# Editing a nanobody against a Pedobacter DUF3892 protein

The target is the DUF3892 domain-containing protein from a Pedobacter species.

Target sequence: MSLIMSRHEIKCIDKSNRTNPNERLEFISGLNGNGTRWRVSQEKAIEGIESGKWEFFIMVNGLEIDIEISIYGHYKILKAKTVVNGLEILLSLPECSY

Starting nanobody, numbered sequentially and not by an antibody scheme: QVQLVESGGGLVQPGGSLRLSCVASGFTVSDYDTNWFRQAPGKEREFVAGVEAYGGRTYYADSVKGRFTVSRDDAKNTVYLQMNSLKPEDTGVYYCKRTDPDDDESLWGQGTQVTVSS

Co-folded model of the target and the binder:
């Protein structure tokens, strides 16, 4: 039996064209240990977190910053646990390229 | 249960074409990136082509660009690899794979053999 939640670094994101920052995150992506890329929607990431399957983090200046689920109105969204200069640092990650 | 099954391989002459299928069960195929890999005897698996979740953008290894095309049929929960202008170096076992944040070794298909020889 495994109760271990796997922990994954987000390397890049895909954003919508919406102006509201709480509505901009669409997808998160990173790399598995074998170098293959994973990519999931915000909704699937939230499902993974809530089921106890996944944790996510980002690297800022060599520090891991956890990603948490936040409530915006009636929606669940992802945010970094810590802001930097009042900014949502999850949204400052680069757009994914292929 | 979550499963991927490849099919459509076979023996073909150089210059010929094959269409491979990757049928997903137990999950919605468009929720994840799906990648094709191949493995020649005595070599490591190598990336061939893929299609991104939701958006349908495709991407290819340089060795197959212009000859291979990936597509996804959401109604059939299936990803295809159309292989044209086949060369002997395309010979190998072709696998499809779903990617997600967990360790992804457990979600490979069993593979389908493609042999290109004169």
């Amino acid at each position: 039996m495994s109760l271990i939640m796997s922990r994954h670094e987000i390397k890049c994101i895909d954003k919508s064209n919406r102006t509201n920052p709480n509505e901009r995150l669409e997808f998160i992506s990173g790399l598995n240990g074998n170098g293959t890329r994973w990519r999931v929607s915000q909704e699937k990431a939230i499902e993974g977190i809530e089921s106890g399957k996944w944790e996510f983090f980002i690297m800022v200046n060599g520090l891991e910053i956890d990603i948490e689920i936040s409530i915006y109105g009636h929606y669940k969204i992802l945010k970094a646990k810590t802001v930097v200069n009042g900014l949502e640092i999850l949204l400052s990650l680069p757009e994914c390229s292929y | 249960q979550v499963q991927l099954v490849e099919s459509g391989g076979g023996l073909v002459q150089p210059g010929g074409s094959l269409r491979l299928s990757c049928v997903a069960s137990g999950f919605t195929v468009s929720d994840y990136d799906t990648n094709w890999f191949r493995q020649a005897p005595g070599k490591e698996r190598e990336f061939v082509a893929g299609v991104e979740a939701y958006g349908g953008r495709t991407y290819y290894a340089d060795s197959v660009k212009g000859r291979f095309t990936v597509s996804r049929d959401d109604a059939k929960n299936t990803v295809y690899l159309q292989m044209n202008s086949l060369k002997p170096e395309d010979t190998g076992v072709y696998y499809c794979k779903r990617t997600d944040p967990d360790d992804d070794e457990s979600l490979w298909g069993q593979g389908t053999q493609v042999t290109v020889s004169s």

Every structure and binding outcome here comes from prediction, and none has been measured.

## Step 1: R57F + D100K

The binder's R57, in CDR2, rests against target Y98, while D100, in CDR3, makes a backbone hydrogen bond to target N32. The pair of edits is predicted to be deleterious, so the starting design remains the incumbent. No reliable binding pose emerges, and the effects of the two edits cannot be separated.

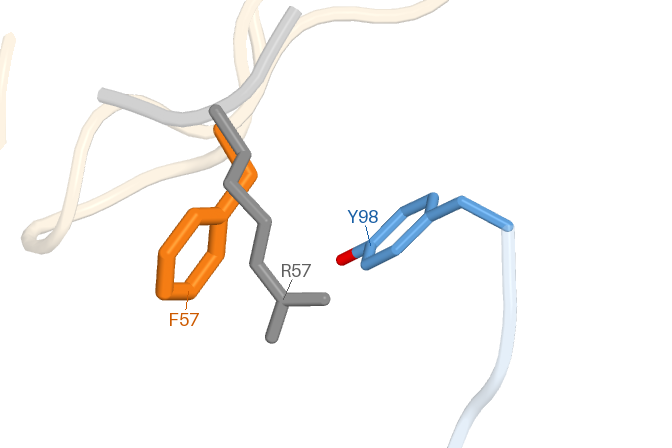
R57F near target Y98, overlaid on the earlier pose, with the old side chain gray, the new one orange and target residues blue. Only one of the repeated predictions is pictured each time, with dashes for its possible hydrogen bonds; the text counts only contacts that most of the models share.

## Step 2: E52W + P101V + D104H

In CDR2, E52 forms a salt bridge with target R39 and hydrogen-bonds to target Y98. In CDR3, P101 nestles among target H8, W38, V40, W54 and F56, and D104 grazes target N32 and N34. Together the edits are predicted to be deleterious. The variant cannot be placed confidently; losing the salt bridge or proline's fit among the aromatic rings could be responsible.

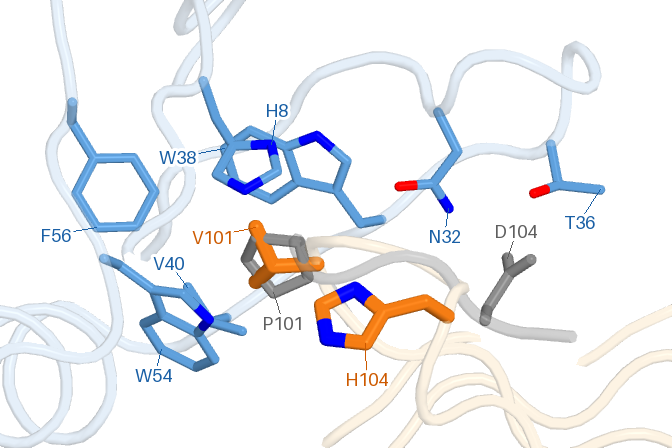
P101V and D104H with target H8, N32, T36, W38, V40, W54 and F56.

## Step 3: D33F

D33, in CDR1, forms a salt bridge with target R37. Phenylalanine here is predicted to be deleterious and yields no convincing pose. In this background, the charge pair may be needed to position the loop.

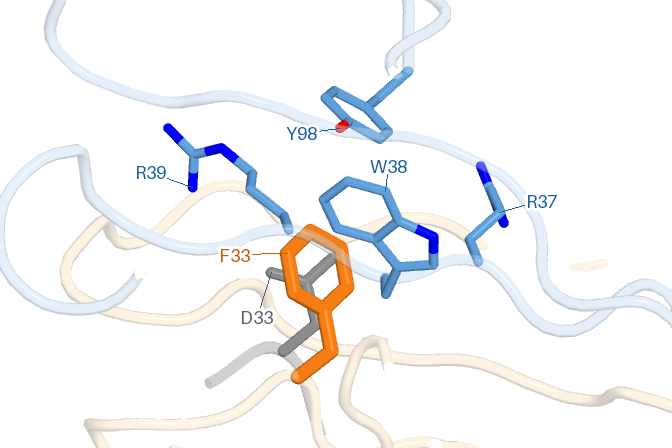
D33F beside target R37, W38, R39 and Y98.

## Step 4: T99I

The CDR3 residue T99 hydrogen-bonds to the backbone of target R37. The edit is predicted to be beneficial, and the variant becomes the incumbent. I99 lies against target T36 and W38, and binder D102 gains a hydrogen bond to target H8. Covering this strand with a hydrophobic side chain seems to outweigh the lost polar bond.

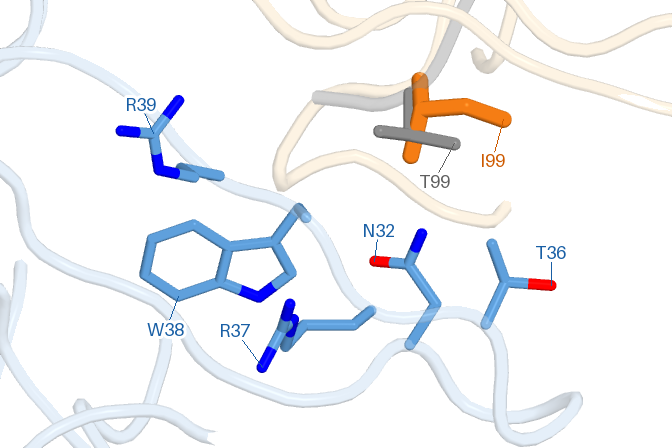
T99I with target N32 and T36 through R39.

## Step 5: D33F + A53P + D100E

Binder D33 now only brushes target R39. A53 in CDR2 and D100 in CDR3 make backbone hydrogen bonds to target R39 and N32, respectively. The combination is predicted to be strongly beneficial, and all three edits are carried forward.

F33 contacts target R37, W38, R39 and Y98, and P53 also meets target Y98. E100 keeps the backbone bond and adds a salt bridge to target K53, although binder D31 and E52 lose theirs to target K44 and R39. Broader packing and glutamate's longer reach may both help. No edit can be credited alone, but the contrast with step 3 suggests that F33 depends on its surroundings.

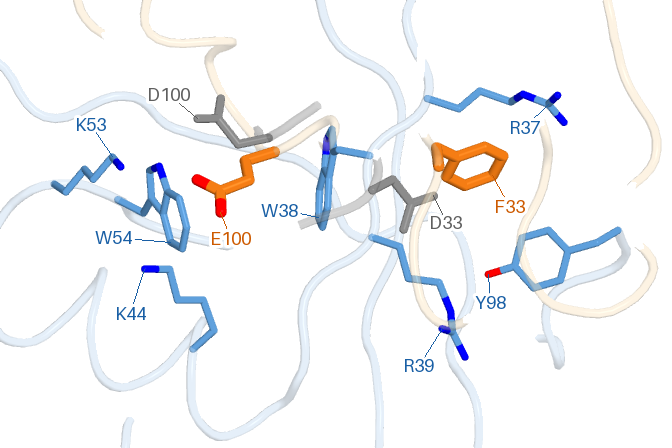
D100E and D33F with target R37, W38, R39, K44, K53, W54 and Y98.

## Step 6: F33I

The ring of binder F33 spans target R37, W38, R39 and Y98. Replacing it with isoleucine is predicted to be deleterious, so F33 stays. I33 retains the three strand contacts but misses target Y98, suggesting that reach matters here as well as hydrophobicity.

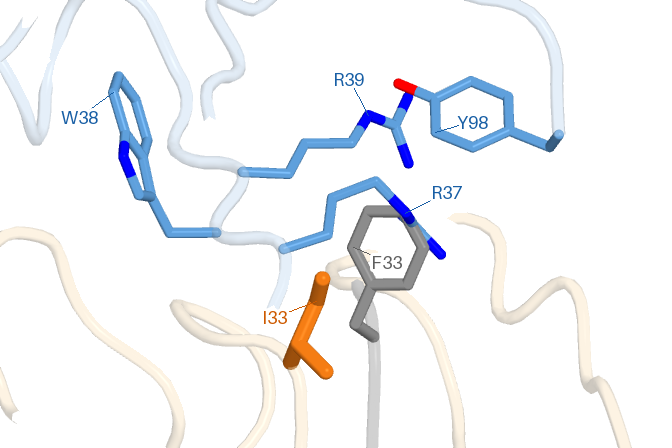
F33I against target R37, W38, R39 and Y98.

## Step 7: Y59K + D103P

Y59, in CDR2, lightly touches target R37, and D103, in CDR3, hydrogen-bonds to target T36. These edits are predicted to be strongly deleterious, leaving no dependable pose. Lysine may be repelled by the nearby arginine, while proline removes a hydrogen-bonding side chain and restricts the loop. Either could account for the result.

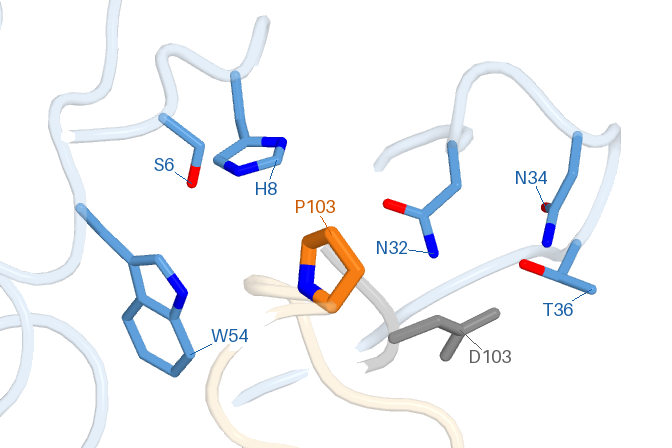
D103P overlaid on the earlier pose, with target S6, H8, N32, N34, T36 and W54.

## Step 8: Y59W

This time binder Y59, with its marginal contact to target R37, changes alone. Tryptophan is predicted to be strongly deleterious. W59 reaches target Y98, but CDR1 rearranges its contacts: D31 gives up target F27 and its backbone bond to target R39 for a salt bridge with target K44. The larger ring may disturb how the binder sits on the strand.

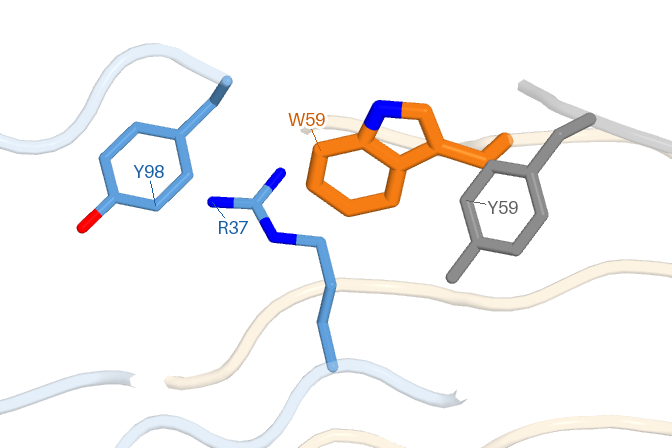
Y59W near target R37 and Y98.

## Step 9: Y32L

Y32, in CDR1, leans on target R39. The change to leucine is predicted to be strongly deleterious, and the incumbent stands. L32 contacts target K44 instead, while binder D31 loses its backbone bond to target R39 and binder E52 its packing against target R37. Leucine may draw CDR1 into a less favorable arrangement.

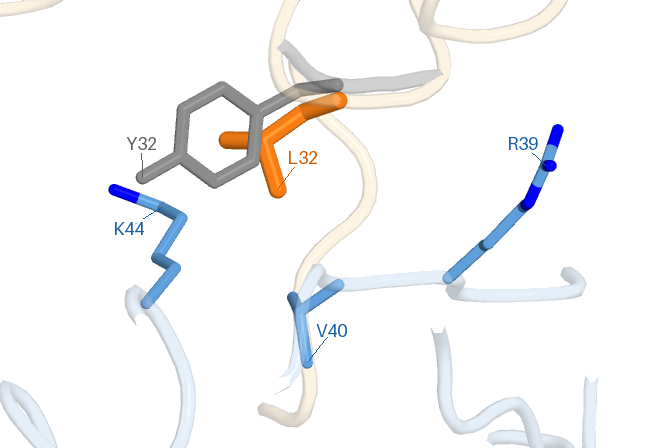
Y32L with target R39, V40 and K44, the old binder overlaid on the new pose.

## Step 10: Y54L

In CDR2, Y54 both lies against target R39 and hydrogen-bonds to it. Leucine is predicted to be beneficial and joins the incumbent. L54 touches target R39 and Y98, and its neighbor P53 now meets target R39 too. A smaller nonpolar side chain probably lets the loop fit more closely, compensating for the missing hydrogen bond.

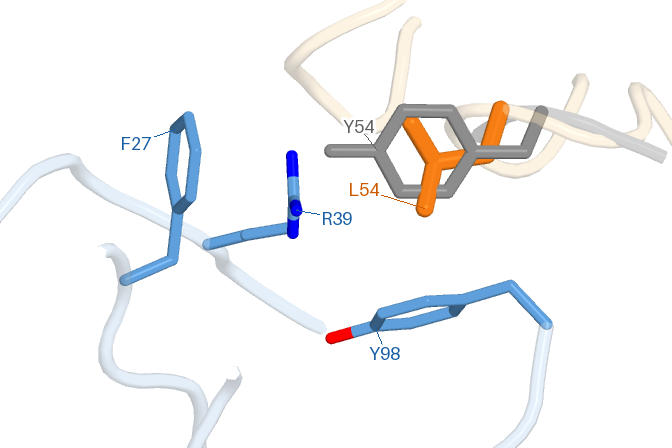
Y54L with target F27, R39 and Y98.

## Step 11: R98T + D104G

Both positions are in CDR3: R98 sits near the similarly charged target K44, and D104 has no lasting target contact. The pair is predicted to be strongly deleterious, with no trustworthy pose. Target contacts do not explain this, since removing a repulsion should help. Arginine may support the loop's shape, or glycine may make it too flexible.

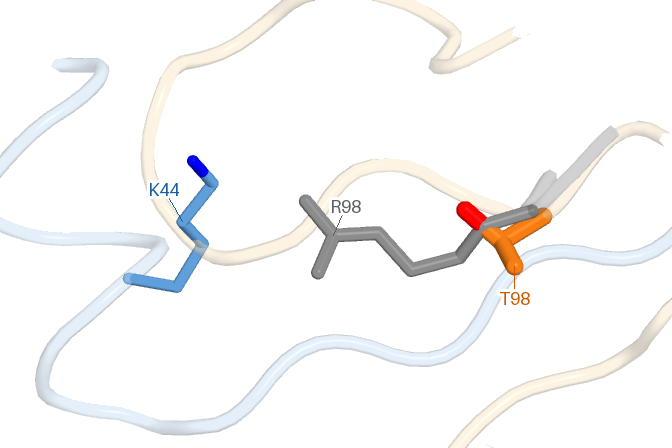
R98T near target K44, overlaid on the earlier pose.

## Step 12: E105L

E105, further along CDR3, makes no consistent contact with the target. The edit is predicted to be neutral and is not kept. L105 settles against target K53 and W54, and a few contacts appear elsewhere, but binder E100 loses its salt bridge to target K53. The gains and the loss may roughly cancel.

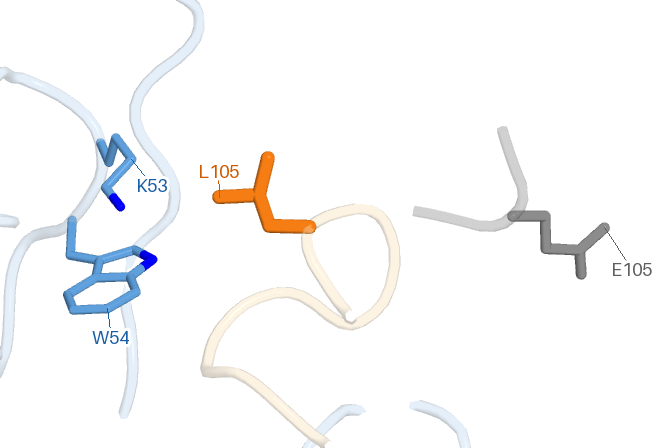
E105L with target K53 and W54, the old binder overlaid on the new pose.

## Step 13: Y32D + G55R

In the incumbent, Y32 only skims target R39 and V40, and G55, in CDR2, has no stable target partner. The two edits are predicted to be beneficial, and both are retained. R55 lies against target Y98, binder R57 gains a hydrogen bond to the backbone of target S97, and D32 just grazes target R39. The new contacts center on CDR2, but aspartate may also suit the positively charged surface, and neither edit is tested alone.

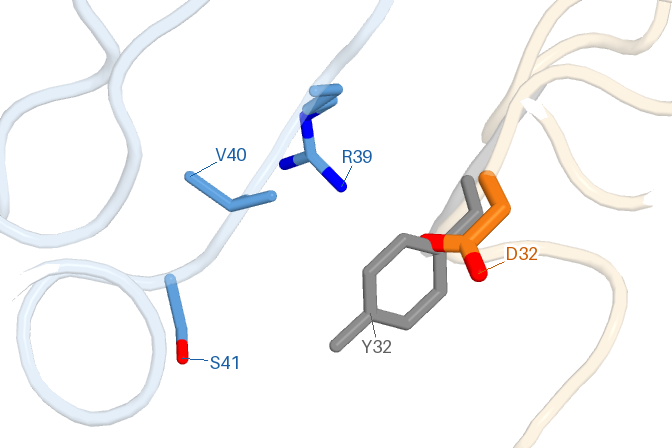
Y32D beside target R39, V40 and S41.

## Step 14: I99V

Binder I99 covers target T36, R37 and W38. Shortening it to valine is predicted to be neutral, so isoleucine remains. V99 touches the same residues, which suggests that a branched hydrophobic side chain is enough and the extra carbon adds little.

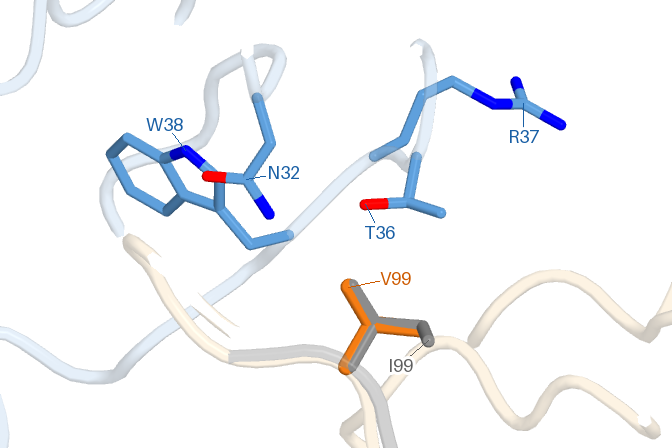
I99V with target N32, T36, R37 and W38.

## Step 15: F33L

Binder F33 still links target R37, W38 and R39 with target Y98. Leucine in its place is predicted to be strongly deleterious. Of those partners L33 keeps only W38, and the binder shifts, breaking the bonds from its D31 to target R39 and its E52 to target R37. Taken with step 6, this implies that the broad, flat ring seats the binder in a way that these aliphatic side chains cannot.

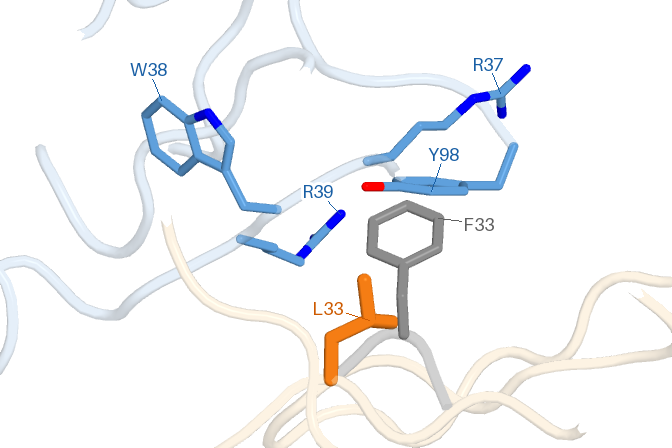
F33L with target R37, W38, R39 and Y98.

## Step 16: D102V

D102, in CDR3, sits against target S6 and H8 and makes a backbone hydrogen bond to target N32. Valine is predicted to be deleterious. V102 preserves the packing but loses the bond, perhaps because its branching alters the backbone or because this polar patch prefers a polar partner.

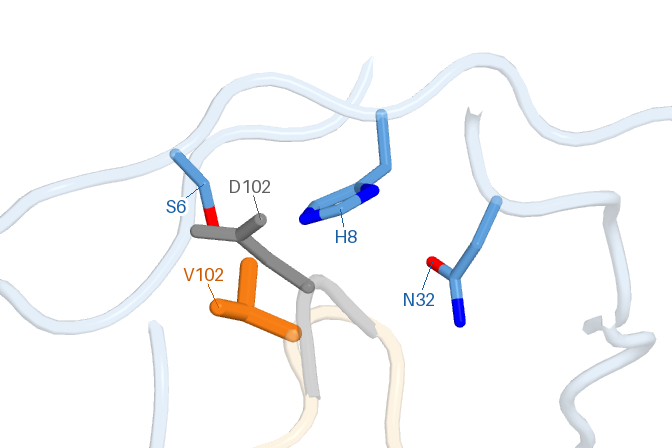
D102V among target S6, H8 and N32.

## Step 17: P53W

The binder's P53 is tucked against target R39 and Y98. Substituting tryptophan is predicted to be strongly deleterious. W53 finds no persistent contact, the pose changes, and binder F33 comes away from target R37 and W38. The bulky ring probably cannot fit where proline does, and the loop may also miss proline's rigidity.

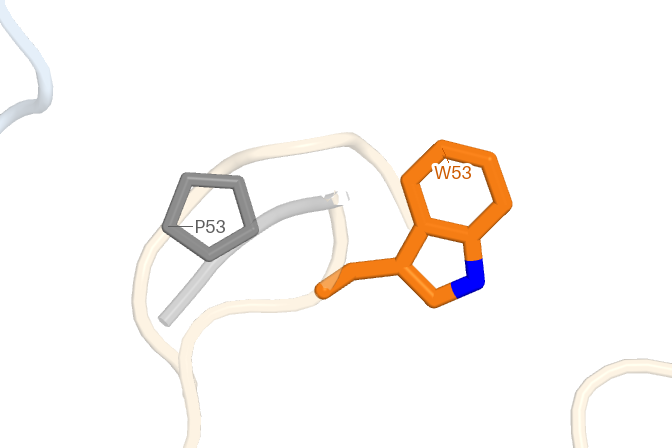
P53W with the old binder overlaid on the new pose and no target residue near enough to draw.

## Step 18: R98K

Binder R98 remains close to the positive charge of target K44. The swap to lysine is predicted to be neutral, leaving the incumbent unchanged. K98 has no regular target contact, and binder D102 gains a hydrogen bond to target S6. The nearby like charge therefore appears to cost little.

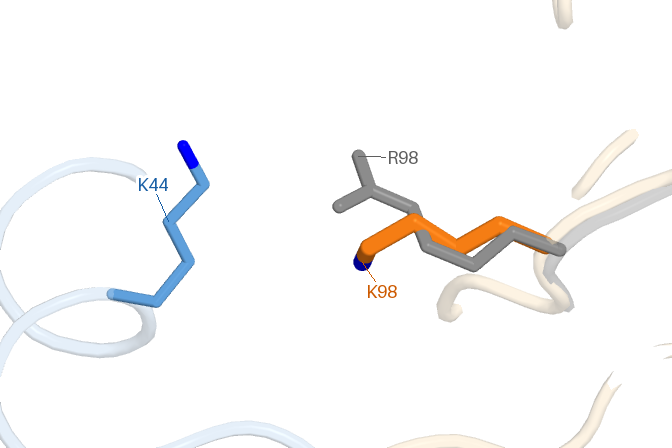
R98K near target K44.

## The resulting design

The best design is the incumbent from step 13, which carries Y32D + D33F + A53P + Y54L + G55R + T99I + D100E. Relative to the start, these edits together are predicted to be strongly beneficial, and the interface is modelled with confidence.

Final sequence: QVQLVESGGGLVQPGGSLRLSCVASGFTVSDDFTNWFRQAPGKEREFVAGVEPLRGRTYYADSVKGRFTVSRDDAKNTVYLQMNSLKPEDTGVYYCKRIEPDDDESLWGQGTQVTVSS

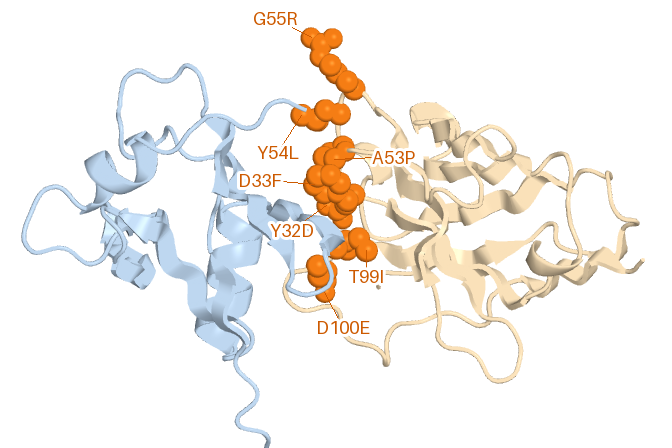
The whole final complex, with the target pale blue, the binder pale orange and side chains that differ from the start as orange spheres.

## What this target wants from a binder

The predictions favor close packing along the target strand from T36 to R39 and against target Y98. In the final setting, binder position 33 does best with phenylalanine, which spans both, and position 99 with isoleucine or valine. In CDR2, compact P53, nonpolar L54 and the long side chain of R55 gather around target Y98. In CDR3, P101 fills the largely aromatic patch of target H8, W38, V40, W54 and F56, although it is never edited alone.

Around this core, the models favor acidic side chains and backbone hydrogen bonds. Binder E52 pairs with target R37, and E100 with target K44 and K53. Backbone bonds tie binder D31 to target R39, and binder E100 and D102 to target N32.

The predictions argue against leucine or isoleucine at binder position 33, tryptophan at 53 or 59, leucine at 32 and valine at 102. They favor new contacts that preserve the binder's seat on the strand over those gained by displacing it.